A binder for this site on a cation transporter from Eubacteriales faced a mixed chemical problem: it had to cover a hydrophobic chain end, fit against a glycine-containing loop, and supply partners for nearby charges of both signs.

Target sequence: MIFISKASVYFSLKHPEDQRNCEEIKRNLDSIPGVISVSISRDRDRVAVDYDTTGTGPDRLRNKLGECGCSIEAEHWQEHKM

Starting antibody Fv: VH: QVQLVQSGAEVKKPGESVKVSCKASGYTSPNYYIHWVRQAPGQGLEWMGWIQPAKGHTQYNEKFKGRVTITADKSTSTAYMELSSLRSEDTAVYYCARTDEEDDYWGQGTTVTVSS VL: DIQMTQSPSSLSASVGDRVTITCKASQNIRTLLAWYQQKPGKAPKLLISSANTLQSGVPSRFSGSGSGTDFTLTISSLQPEDFATYFCQQGYDGTFTFGQGTKVEIK

The two are predicted to dock like this:
């Protein structure tokens, strides 16, 4: 199987007002297997998720943000080799 | 140094269930996944699911939805895969595989035969 | 679900030949692809992780390349011990899928 590695995905969100329940967004993302940490920018327009690549990935994280009512403008993925 | 030892071969009838064990021996890292992969005679490899024992999280292949259950007992370093409502097409060798950041270990395989 | 399609399904080659096996993903999987070798009656052996990272103890004649959807395993000079079936495997988004396999026969 592919080795466990770490990655980060960065989402830029449309319409920052859709972020008014940031605690709920963090809780929902933190519940996904493999998620290590979730950060939301001060302006509430960017979400960064650190995760292990065996447990989850960008599609699952993106879909969760959509379920929380977020509209995504862009995303950037970065693998962190051990 | 790490070895994965699986339970012995099983012969089952359609409609029954099977539970295969996978015991790790030797030194193991605390952060790892146990995968279950099967191979029908003359066929390819098919991923069934994984468990992350440290957190109790699981993920399953949608194909087996509702029929496969993967569990782990950290105190015995043993993972289990249970497949229910067996059919003849479930006849296969079932492998466990352990992965962490540096290593990929496989069990010896467990043959499960489903015949009427 | 992400599907993995290998080509060819089987091939025959002579010792010393350059062998190329391809794998195509149904969507962008970045570099989250591994290659396995399996000999009859044995568990699979990991050859290459992360598309191009050769595993310890694997001969340097094996190499992997590609990203996104198109991936290649190359054996630069086929040896008699390379008779086996080869599988690609994706590990994108928390689920895992194997290609159907490529049987390599040596003549």
């Amino acid at each position: 199987m592919i080795f466990i590695s770490k990655a980060s995905v960065y989402f830029s969100l449309k319409h920052p007002e859709d972020q008014r329940n940031c605690e709920e967004i963090k809780r929902n993302l933190d519940s996904i297997p493999g998620v290590i940490s979730v950060s939301i920018s001060r302006d509430r327009d960017r979400v960064a998720v650190d995760y292990d690549t065996t447990g989850t990935g960008p599609d699952r994280l993106r879909n969760k943000l959509g379920e929380c009512g977020c509209s995504i403008e862009a995303e950037h993925w970065q693998e962190h080799k051990m | 140094q790490v070895q994965l030892v699986q339970s012995g071969a099983e012969v089952k009838k359609p409609g029954e269930s099977v539970k295969v064990s996978c015991k790790a021996s030797g030194y193991t890292s605390p952060n790892y996944y146990i995968h279950w992969v099967r191979q029908a005679p003359g066929q390819g490899l098919e991923w069934m699911g994984w468990i992350q024992p440290a957190k109790g999280h699981t993920q399953y292949n949608e194909k087996f939805k509702g029929r496969v259950t993967i569990t782990a007992d950290k105190s015995t370093s043993t993972a289990y895969m249970e497949l229910s409502s067996l059919r003849s097409e479930d006849t296969a060798v079932y492998y466990c595989a352990r992965t962490d950041e540096e290593d990929d270990y496989w069990g010896q395989g467990t043959t499960v035969t489903v015949s009427s | 679900d992400i599907q993995m399609t290998q080509s060819p399904s089987s091939l025959s080659a002579s010792v010393g030949d350059r062998v190329t096996i391809t794998c195509k993903a149904s969507q962008n999987i970045r570099t989250l692809l591994a290659w396995y070798q399996q000999k009859p009656g044995k568990a699979p052996k990991l050859l290459i992780s992360s598309a191009n990272t050769l595993q310890s103890g694997v001969p340097s004649r094996f190499s992997g390349s590609g990203s996104g959807t198109d991936f290649t395993l190359t054996i630069s000079s086929l040896q008699p011990e390379d008779f086996a079936t080869y599988f690609c495997q994706q590990g994108y988004d928390g689920t895992f899928t194997f290609g159907q396999g490529t049987k390599v026969e040596i003549k």

Residues are numbered sequentially along each chain, and those without a heavy-chain or light-chain label belong to the target. Every structure and every gain, loss or tie below was a computational estimate, not a measurement.

## Step 1: light-chain 89

In the light-chain Gln89 to Ser variant, the predicted hold on the target was about unchanged. Glutamine had packed against Met1 and Ile2 and hydrogen-bonded to the Ile2 backbone, while the shorter serine hardly reached either. Those contacts seemed dispensable, but the starting design was retained.

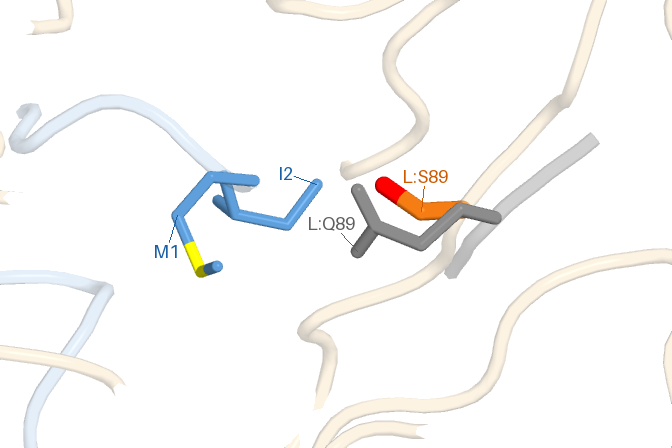
Light-chain Gln89 to Ser beside Met1 and Ile2, with the old side chain gray, the new one orange and the target blue. Throughout, dashed lines are the polar contacts of just the one model drawn; the text follows the consensus of the predictions, so the two can differ.

## Step 2: heavy-chain 102

When heavy-chain Glu102 to Met was modeled, the complex was destabilized. Both side chains only grazed Phe3. Nearby heavy-chain residues lost hydrogen bonds to the Met1 and Ile4 backbones, suggesting an indirect cost.

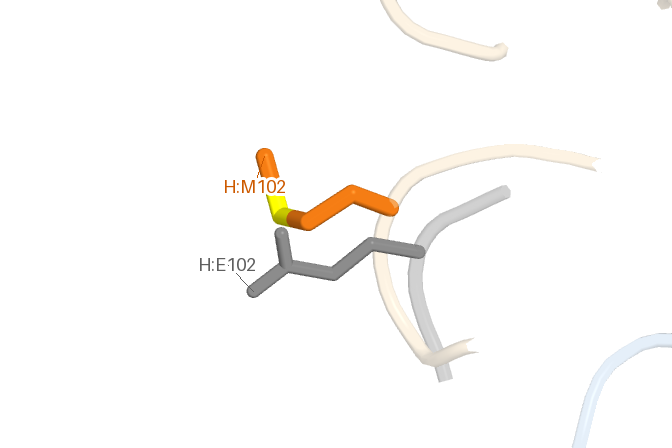
Heavy-chain Glu102 to Met, with no target residue close enough to draw.

## Step 3: light-chain 94

Light-chain Gly94 to Pro was a predicted improvement and gave the best design so far. Glycine had skimmed the loop from Thr54 to Gly57, whereas proline packed against Gly55, Thr56 and Arg60. Its ring probably supplied useful surface, and heavy-chain Trp50 also gained a hydrogen bond to the Thr54 backbone.

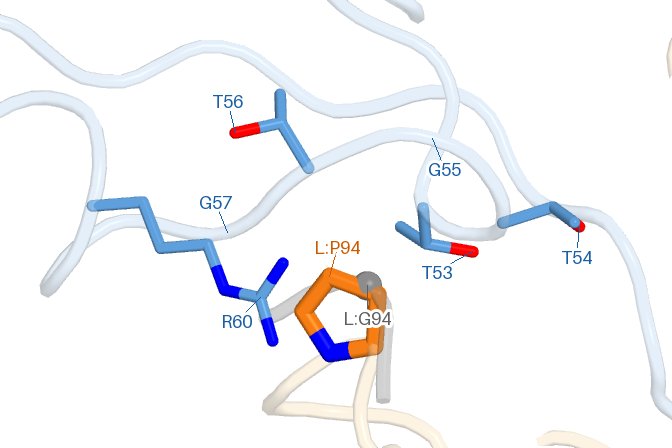
Light-chain Gly94 to Pro beside Thr53 through Gly57 and Arg60.

## Step 4: heavy-chain 99 and 100, light-chain 94

Swapping in heavy-chain Thr99 to Glu, heavy-chain Asp100 to Glu and light-chain Pro94 to Gly gave a weaker predicted binder. The longer residue at heavy-chain 99 reached Thr54 with a hydrogen bond, while heavy-chain 100 remained peripheral. Proline's packing disappeared, as did the heavy-chain Trp50 hydrogen bond, but no single replacement could be blamed.

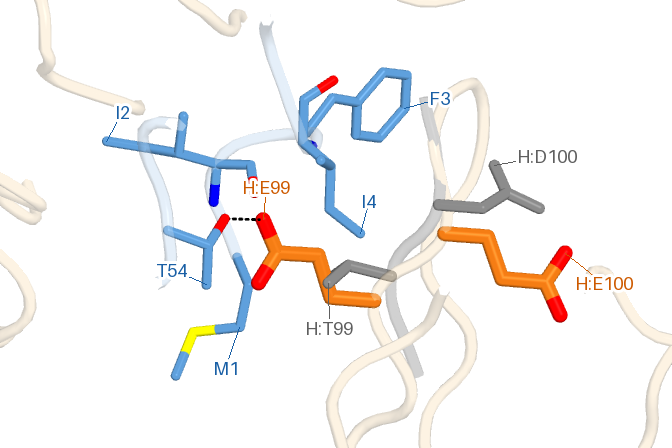
Heavy-chain Thr99 to Glu and Asp100 to Glu near Met1 through Ile4 and Thr54.

## Step 5: heavy-chain 33 and 50, light-chain 92

Against the best design so far, heavy-chain Tyr33 to Ile, heavy-chain Trp50 to Phe and light-chain Tyr92 to Leu together ranked far lower for predicted binding. The original aromatics had hydrogen-bonded to Asp52, the Thr54 backbone and Asp59, respectively. None of the new side chains could do so, a plausible cause, although no reliable complex emerged to inspect.

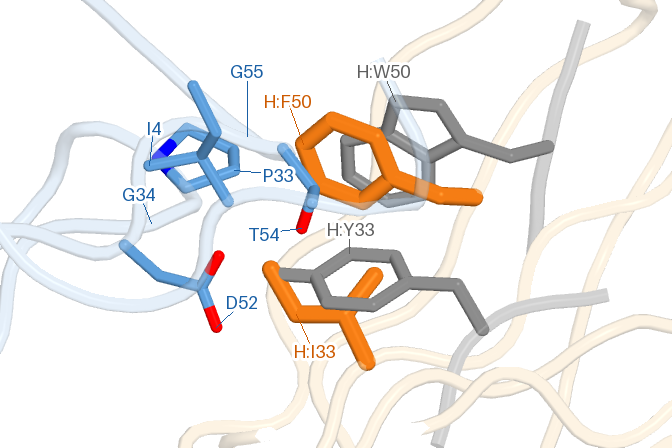
Heavy-chain Tyr33 to Ile and Trp50 to Phe near Pro33, Asp52, Thr54 and Gly55.

## Step 6: heavy-chain 99 and 101, light-chain 93

With heavy-chain Thr99 to Gln, heavy-chain Glu101 to Trp and light-chain Asp93 to Glu, the predicted hold was far weaker. The threonine had packed against the target's N-terminus, and the two acids had formed salt bridges with Lys6 and Arg60, respectively. The variant's placement was too uncertain to show what had failed.

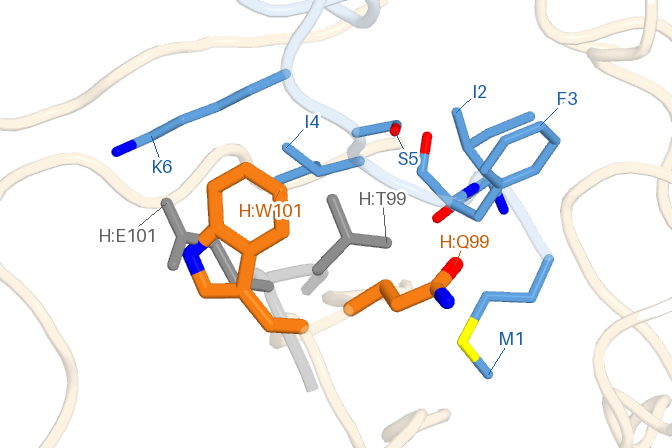
Heavy-chain Thr99 to Gln and Glu101 to Trp beside Met1 through Lys6.

## Step 7: light-chain 50, 92 and 93

When light-chain Ser50 to Tyr, Tyr92 to Ser and Asp93 to Arg were modeled, the complex was greatly destabilized, with no dependable arrangement. The old residues had bonded to Glu79, Asp59 and Arg60, respectively. Putting a positive charge where an acid had paired with Arg60 was one possible cause.

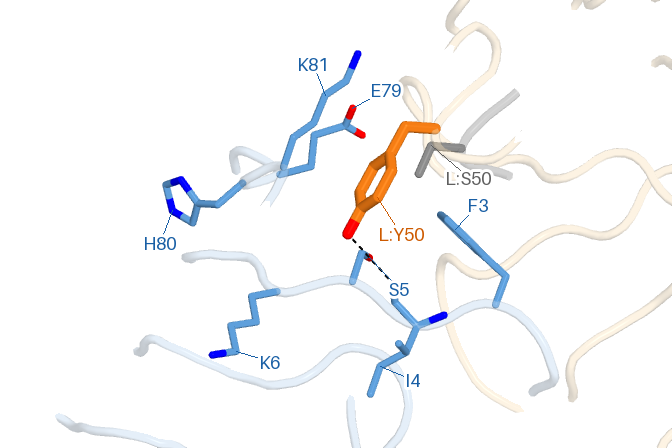
Light-chain Ser50 to Tyr near Phe3 through Lys6 and Glu79 through Lys81.

## Step 8: heavy-chain 99

Heavy-chain Thr99 to Glu alone was predicted to be roughly neutral and was not kept. Glutamate traded packing on Met1 for Phe3 and Thr54, and a hydrogen bond to the Ile2 backbone for bonds to the Ile4 backbone and Thr54. Heavy-chain Glu101 lost its salt bridge to Lys6, so gains and losses apparently balanced.

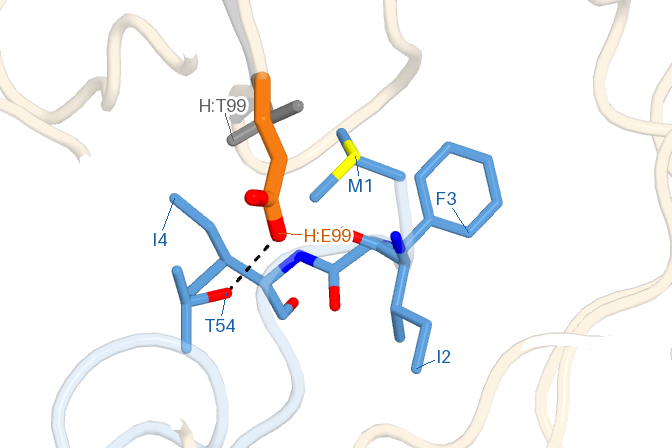
Heavy-chain Thr99 to Glu beside Met1 through Ile4 and Thr54.

## Step 9: heavy-chain 103, light-chain 30

Swapping in heavy-chain Asp103 to Gly and light-chain Arg30 to Ile left a far weaker predicted binder. The heavy-chain position had no steady contact either way, and isoleucine packed against Trp77 as arginine had. Light-chain Gln27 lost its hydrogen bond to Asp59, but the contacts hardly explained so large a drop.

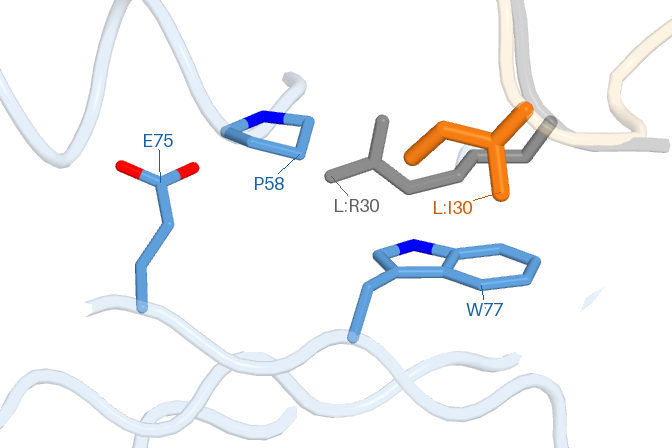
Light-chain Arg30 to Ile near Pro58, Glu75 and Trp77.

## Step 10: heavy-chain 99, light-chain 30 and 94

Combining heavy-chain Thr99 to Glu, light-chain Arg30 to Tyr and light-chain Pro94 to Gly ranked higher for predicted binding, and all three were carried forward. Glutamate hydrogen-bonded to Thr54, and tyrosine took over the packing on Trp77. Proline's contacts were lost, while light-chain Asp93 regained backbone hydrogen bonds to Gly57 and Asp59.

Step 4 had shared two of these replacements, so aromatic packing on Trp77 may have helped. That step had also changed heavy-chain Asp100, however, and the tyrosine was never isolated.

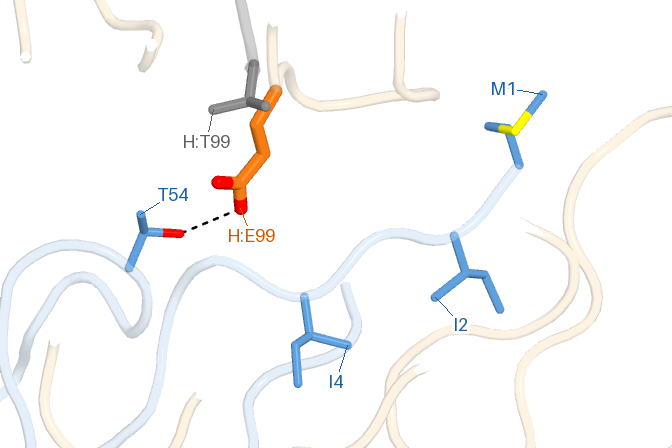
Heavy-chain Thr99 to Glu near Met1, Ile2, Ile4 and Thr54.

## Step 11: heavy-chain 33

In the heavy-chain Tyr33 to Asn variant, the predicted hold was far weaker. Tyrosine had hydrogen-bonded to Asp52 and packed against Asp52, Thr54 and Gly55; asparagine merely brushed Thr54. Polarity alone was apparently insufficient without the ring's reach and surface.

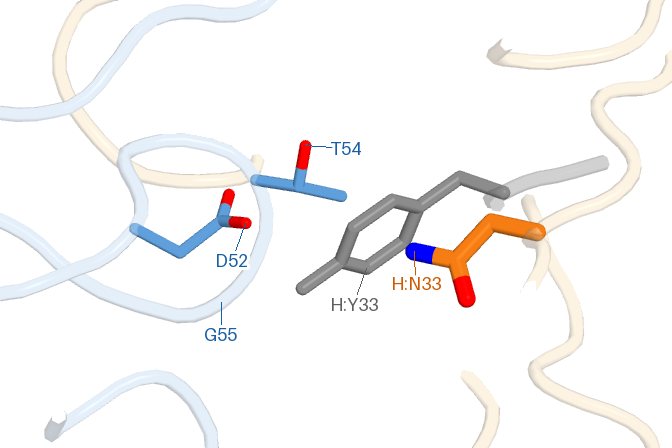
Heavy-chain Tyr33 to Asn near Asp52, Thr54 and Gly55.

## Step 12: light-chain 31 and 91

When light-chain Thr31 to His and Gly91 to Ser were modeled, the complex was strongly destabilized. Histidine packed against Trp77 in place of threonine's hydrogen bond to Glu79, and light-chain Ser50 lost its bond to that acid too. Light-chain 91 barely met Thr53 in either form, making the loss of Glu79's partners the likelier cause.

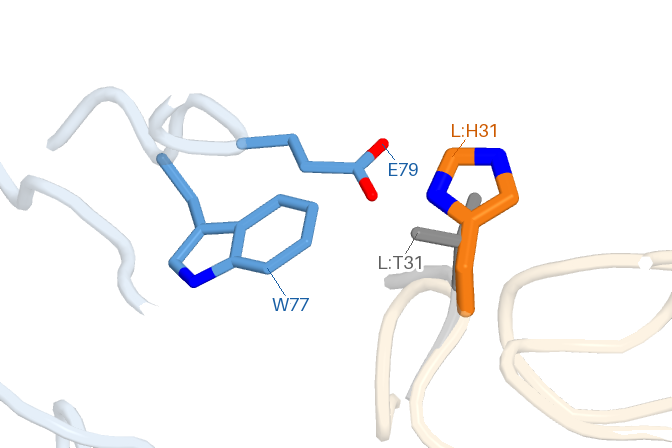
Light-chain Thr31 to His beside Trp77 and Glu79.

## Step 13: light-chain 30, 50 and 94

Light-chain Tyr30 to Trp, Ser50 to Lys and Gly94 to Ser amounted to a large predicted setback. The original residues had packed against Trp77, hydrogen-bonded to Glu79 and skimmed the Gly55 loop, respectively. Every replacement added bulk, but without a trustworthy structure, crowding remained a guess.

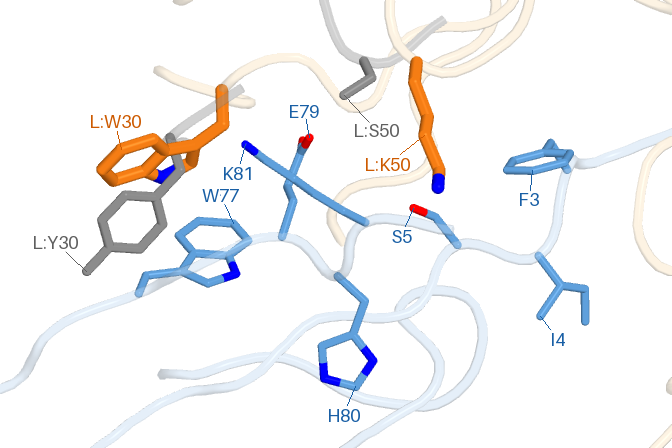
Light-chain Ser50 to Lys and Tyr30 to Trp near Phe3, Trp77, Glu79 and Lys81.

## Step 14: heavy-chain 50

Swapping in heavy-chain Trp50 to Tyr left predicted binding about level with the best design so far, which stayed in place. Tyrosine kept the hydrogen bond to the Thr54 backbone, added one to the Gly55 backbone and shifted its packing from Gly55 to Thr54. Either aromatic donor seemed to serve.

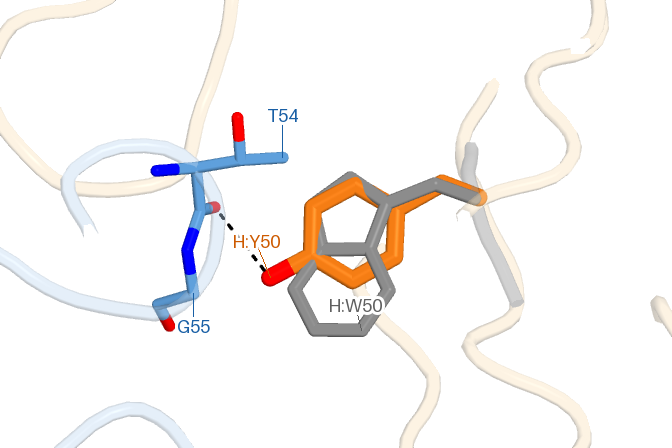
Heavy-chain Trp50 to Tyr beside Thr54 and Gly55.

## Step 15: heavy-chain 32 and 103

Heavy-chain Tyr32 to Asn with Asp103 to Gly ranked higher for predicted binding, and both were kept. Neither original residue had made steady contact, and the new ones only grazed Ile4 and Phe3, respectively. Light-chain Leu46 gained packing on Phe3, suggesting an indirect benefit. The same glycine had appeared in step 9, so its effect depended on context or was outweighed there.

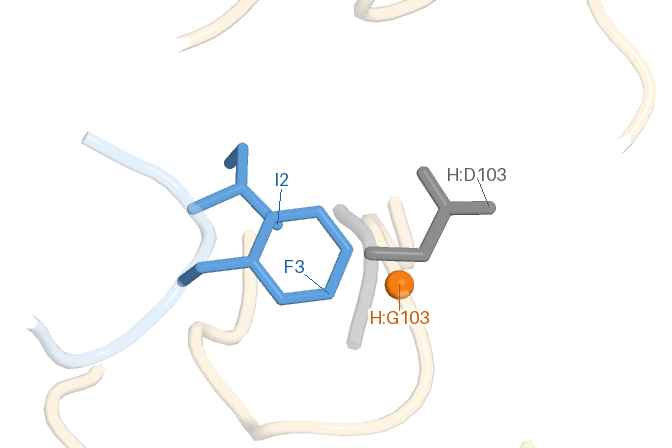
Heavy-chain Asp103 to Gly near Ile2 and Phe3.

## Step 16: heavy-chain 99, light-chain 92 and 96

With heavy-chain Glu99 to Ser, light-chain Tyr92 to Phe and light-chain Phe96 to Tyr, the predicted hold was far weaker. Serine bonded to the Ile2 backbone but gave up glutamate's packing and bond to Thr54. The new phenylalanine still packed against Pro58 and Asp59 but lacked the hydroxyl that had bonded to Asp59. The new tyrosine gained a bond to the Thr54 backbone as heavy-chain Trp50 lost its own, apparently too little compensation.

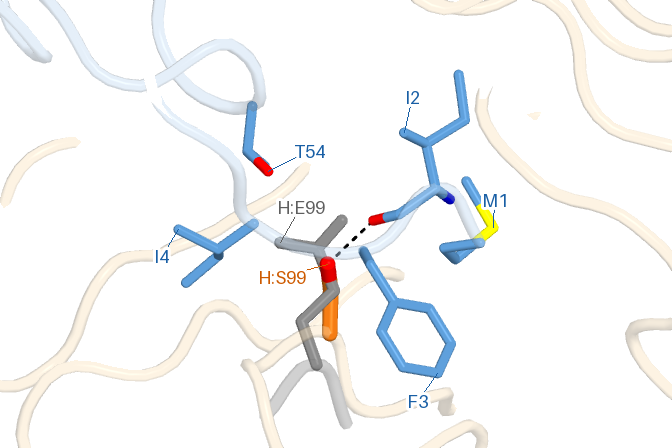
Heavy-chain Glu99 to Ser near Met1 through Ile4 and Thr54.

## Step 17: light-chain 49, 52 and 92

When light-chain Ser49 to Val, Asn52 to Gln and Tyr92 to Leu were modeled, the complex was greatly destabilized. Valine preserved packing on Phe3, but glutamine lost asparagine's hydrogen bond to Lys81, and leucine kept Pro58 while losing Asp59. Either polar loss may have contributed.

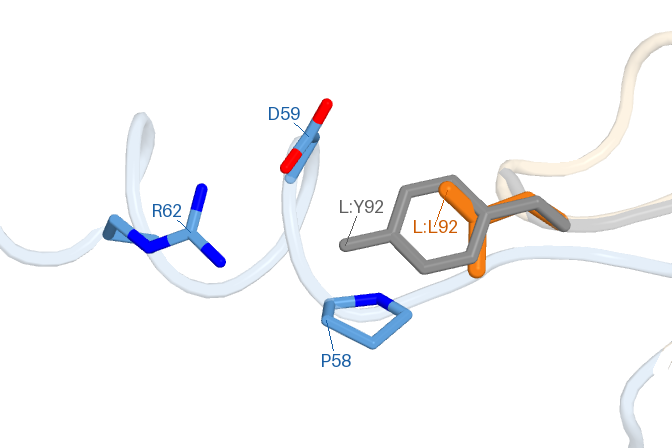
Light-chain Tyr92 to Leu near Pro58, Asp59 and Arg62.

## The design and the site

The best design overall came from step 15, with a confidently modeled interface and far better predicted binding than the start. It carried heavy-chain Tyr32 to Asn, Thr99 to Glu and Asp103 to Gly, plus light-chain Arg30 to Tyr.

Final sequence: VH: QVQLVQSGAEVKKPGESVKVSCKASGYTSPNNYIHWVRQAPGQGLEWMGWIQPAKGHTQYNEKFKGRVTITADKSTSTAYMELSSLRSEDTAVYYCAREDEEGDYWGQGTTVTVSS VL: DIQMTQSPSSLSASVGDRVTITCKASQNIYTLLAWYQQKPGKAPKLLISSANTLQSGVPSRFSGSGSGTDFTLTISSLQPEDFATYFCQQGYDGTFTFGQGTKVEIK

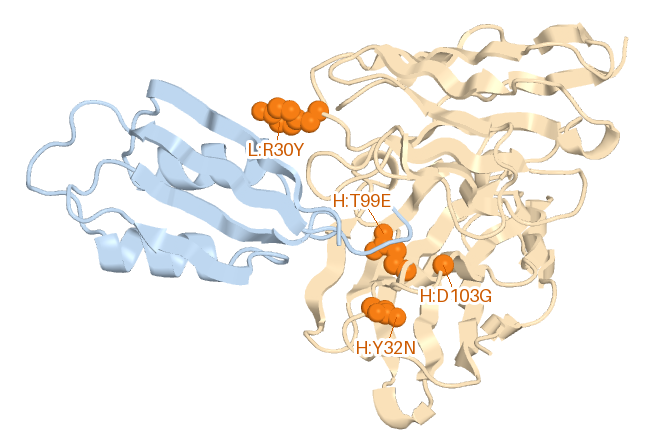
The final complex, with the target pale blue, the binder pale orange and side chains differing from the start as orange spheres.

The predictions favored aromatics that also donated hydrogen bonds: heavy-chain Tyr33 for Asp52, tryptophan or tyrosine at heavy-chain 50 for the Thr54 backbone, and light-chain Tyr92 for Asp59. Only the heavy-chain pair was tested singly. Around them, the preferred design placed heavy-chain Glu99 against Met1, Ile2 and Thr54, light-chain Leu46 against Phe3, light-chain Tyr30 against Trp77, and light-chain Asp93 along the backbone from Gly57 to Arg60. Small polar side chains served Glu79, from light-chain 31 and 50, and Lys81, from light-chain 52 and 53.

The predictions argued against shortening heavy-chain Tyr33 and, less directly, against removing the hydroxyl at light-chain 92, reversing the charge at light-chain 93 or enlarging the partners of Glu79.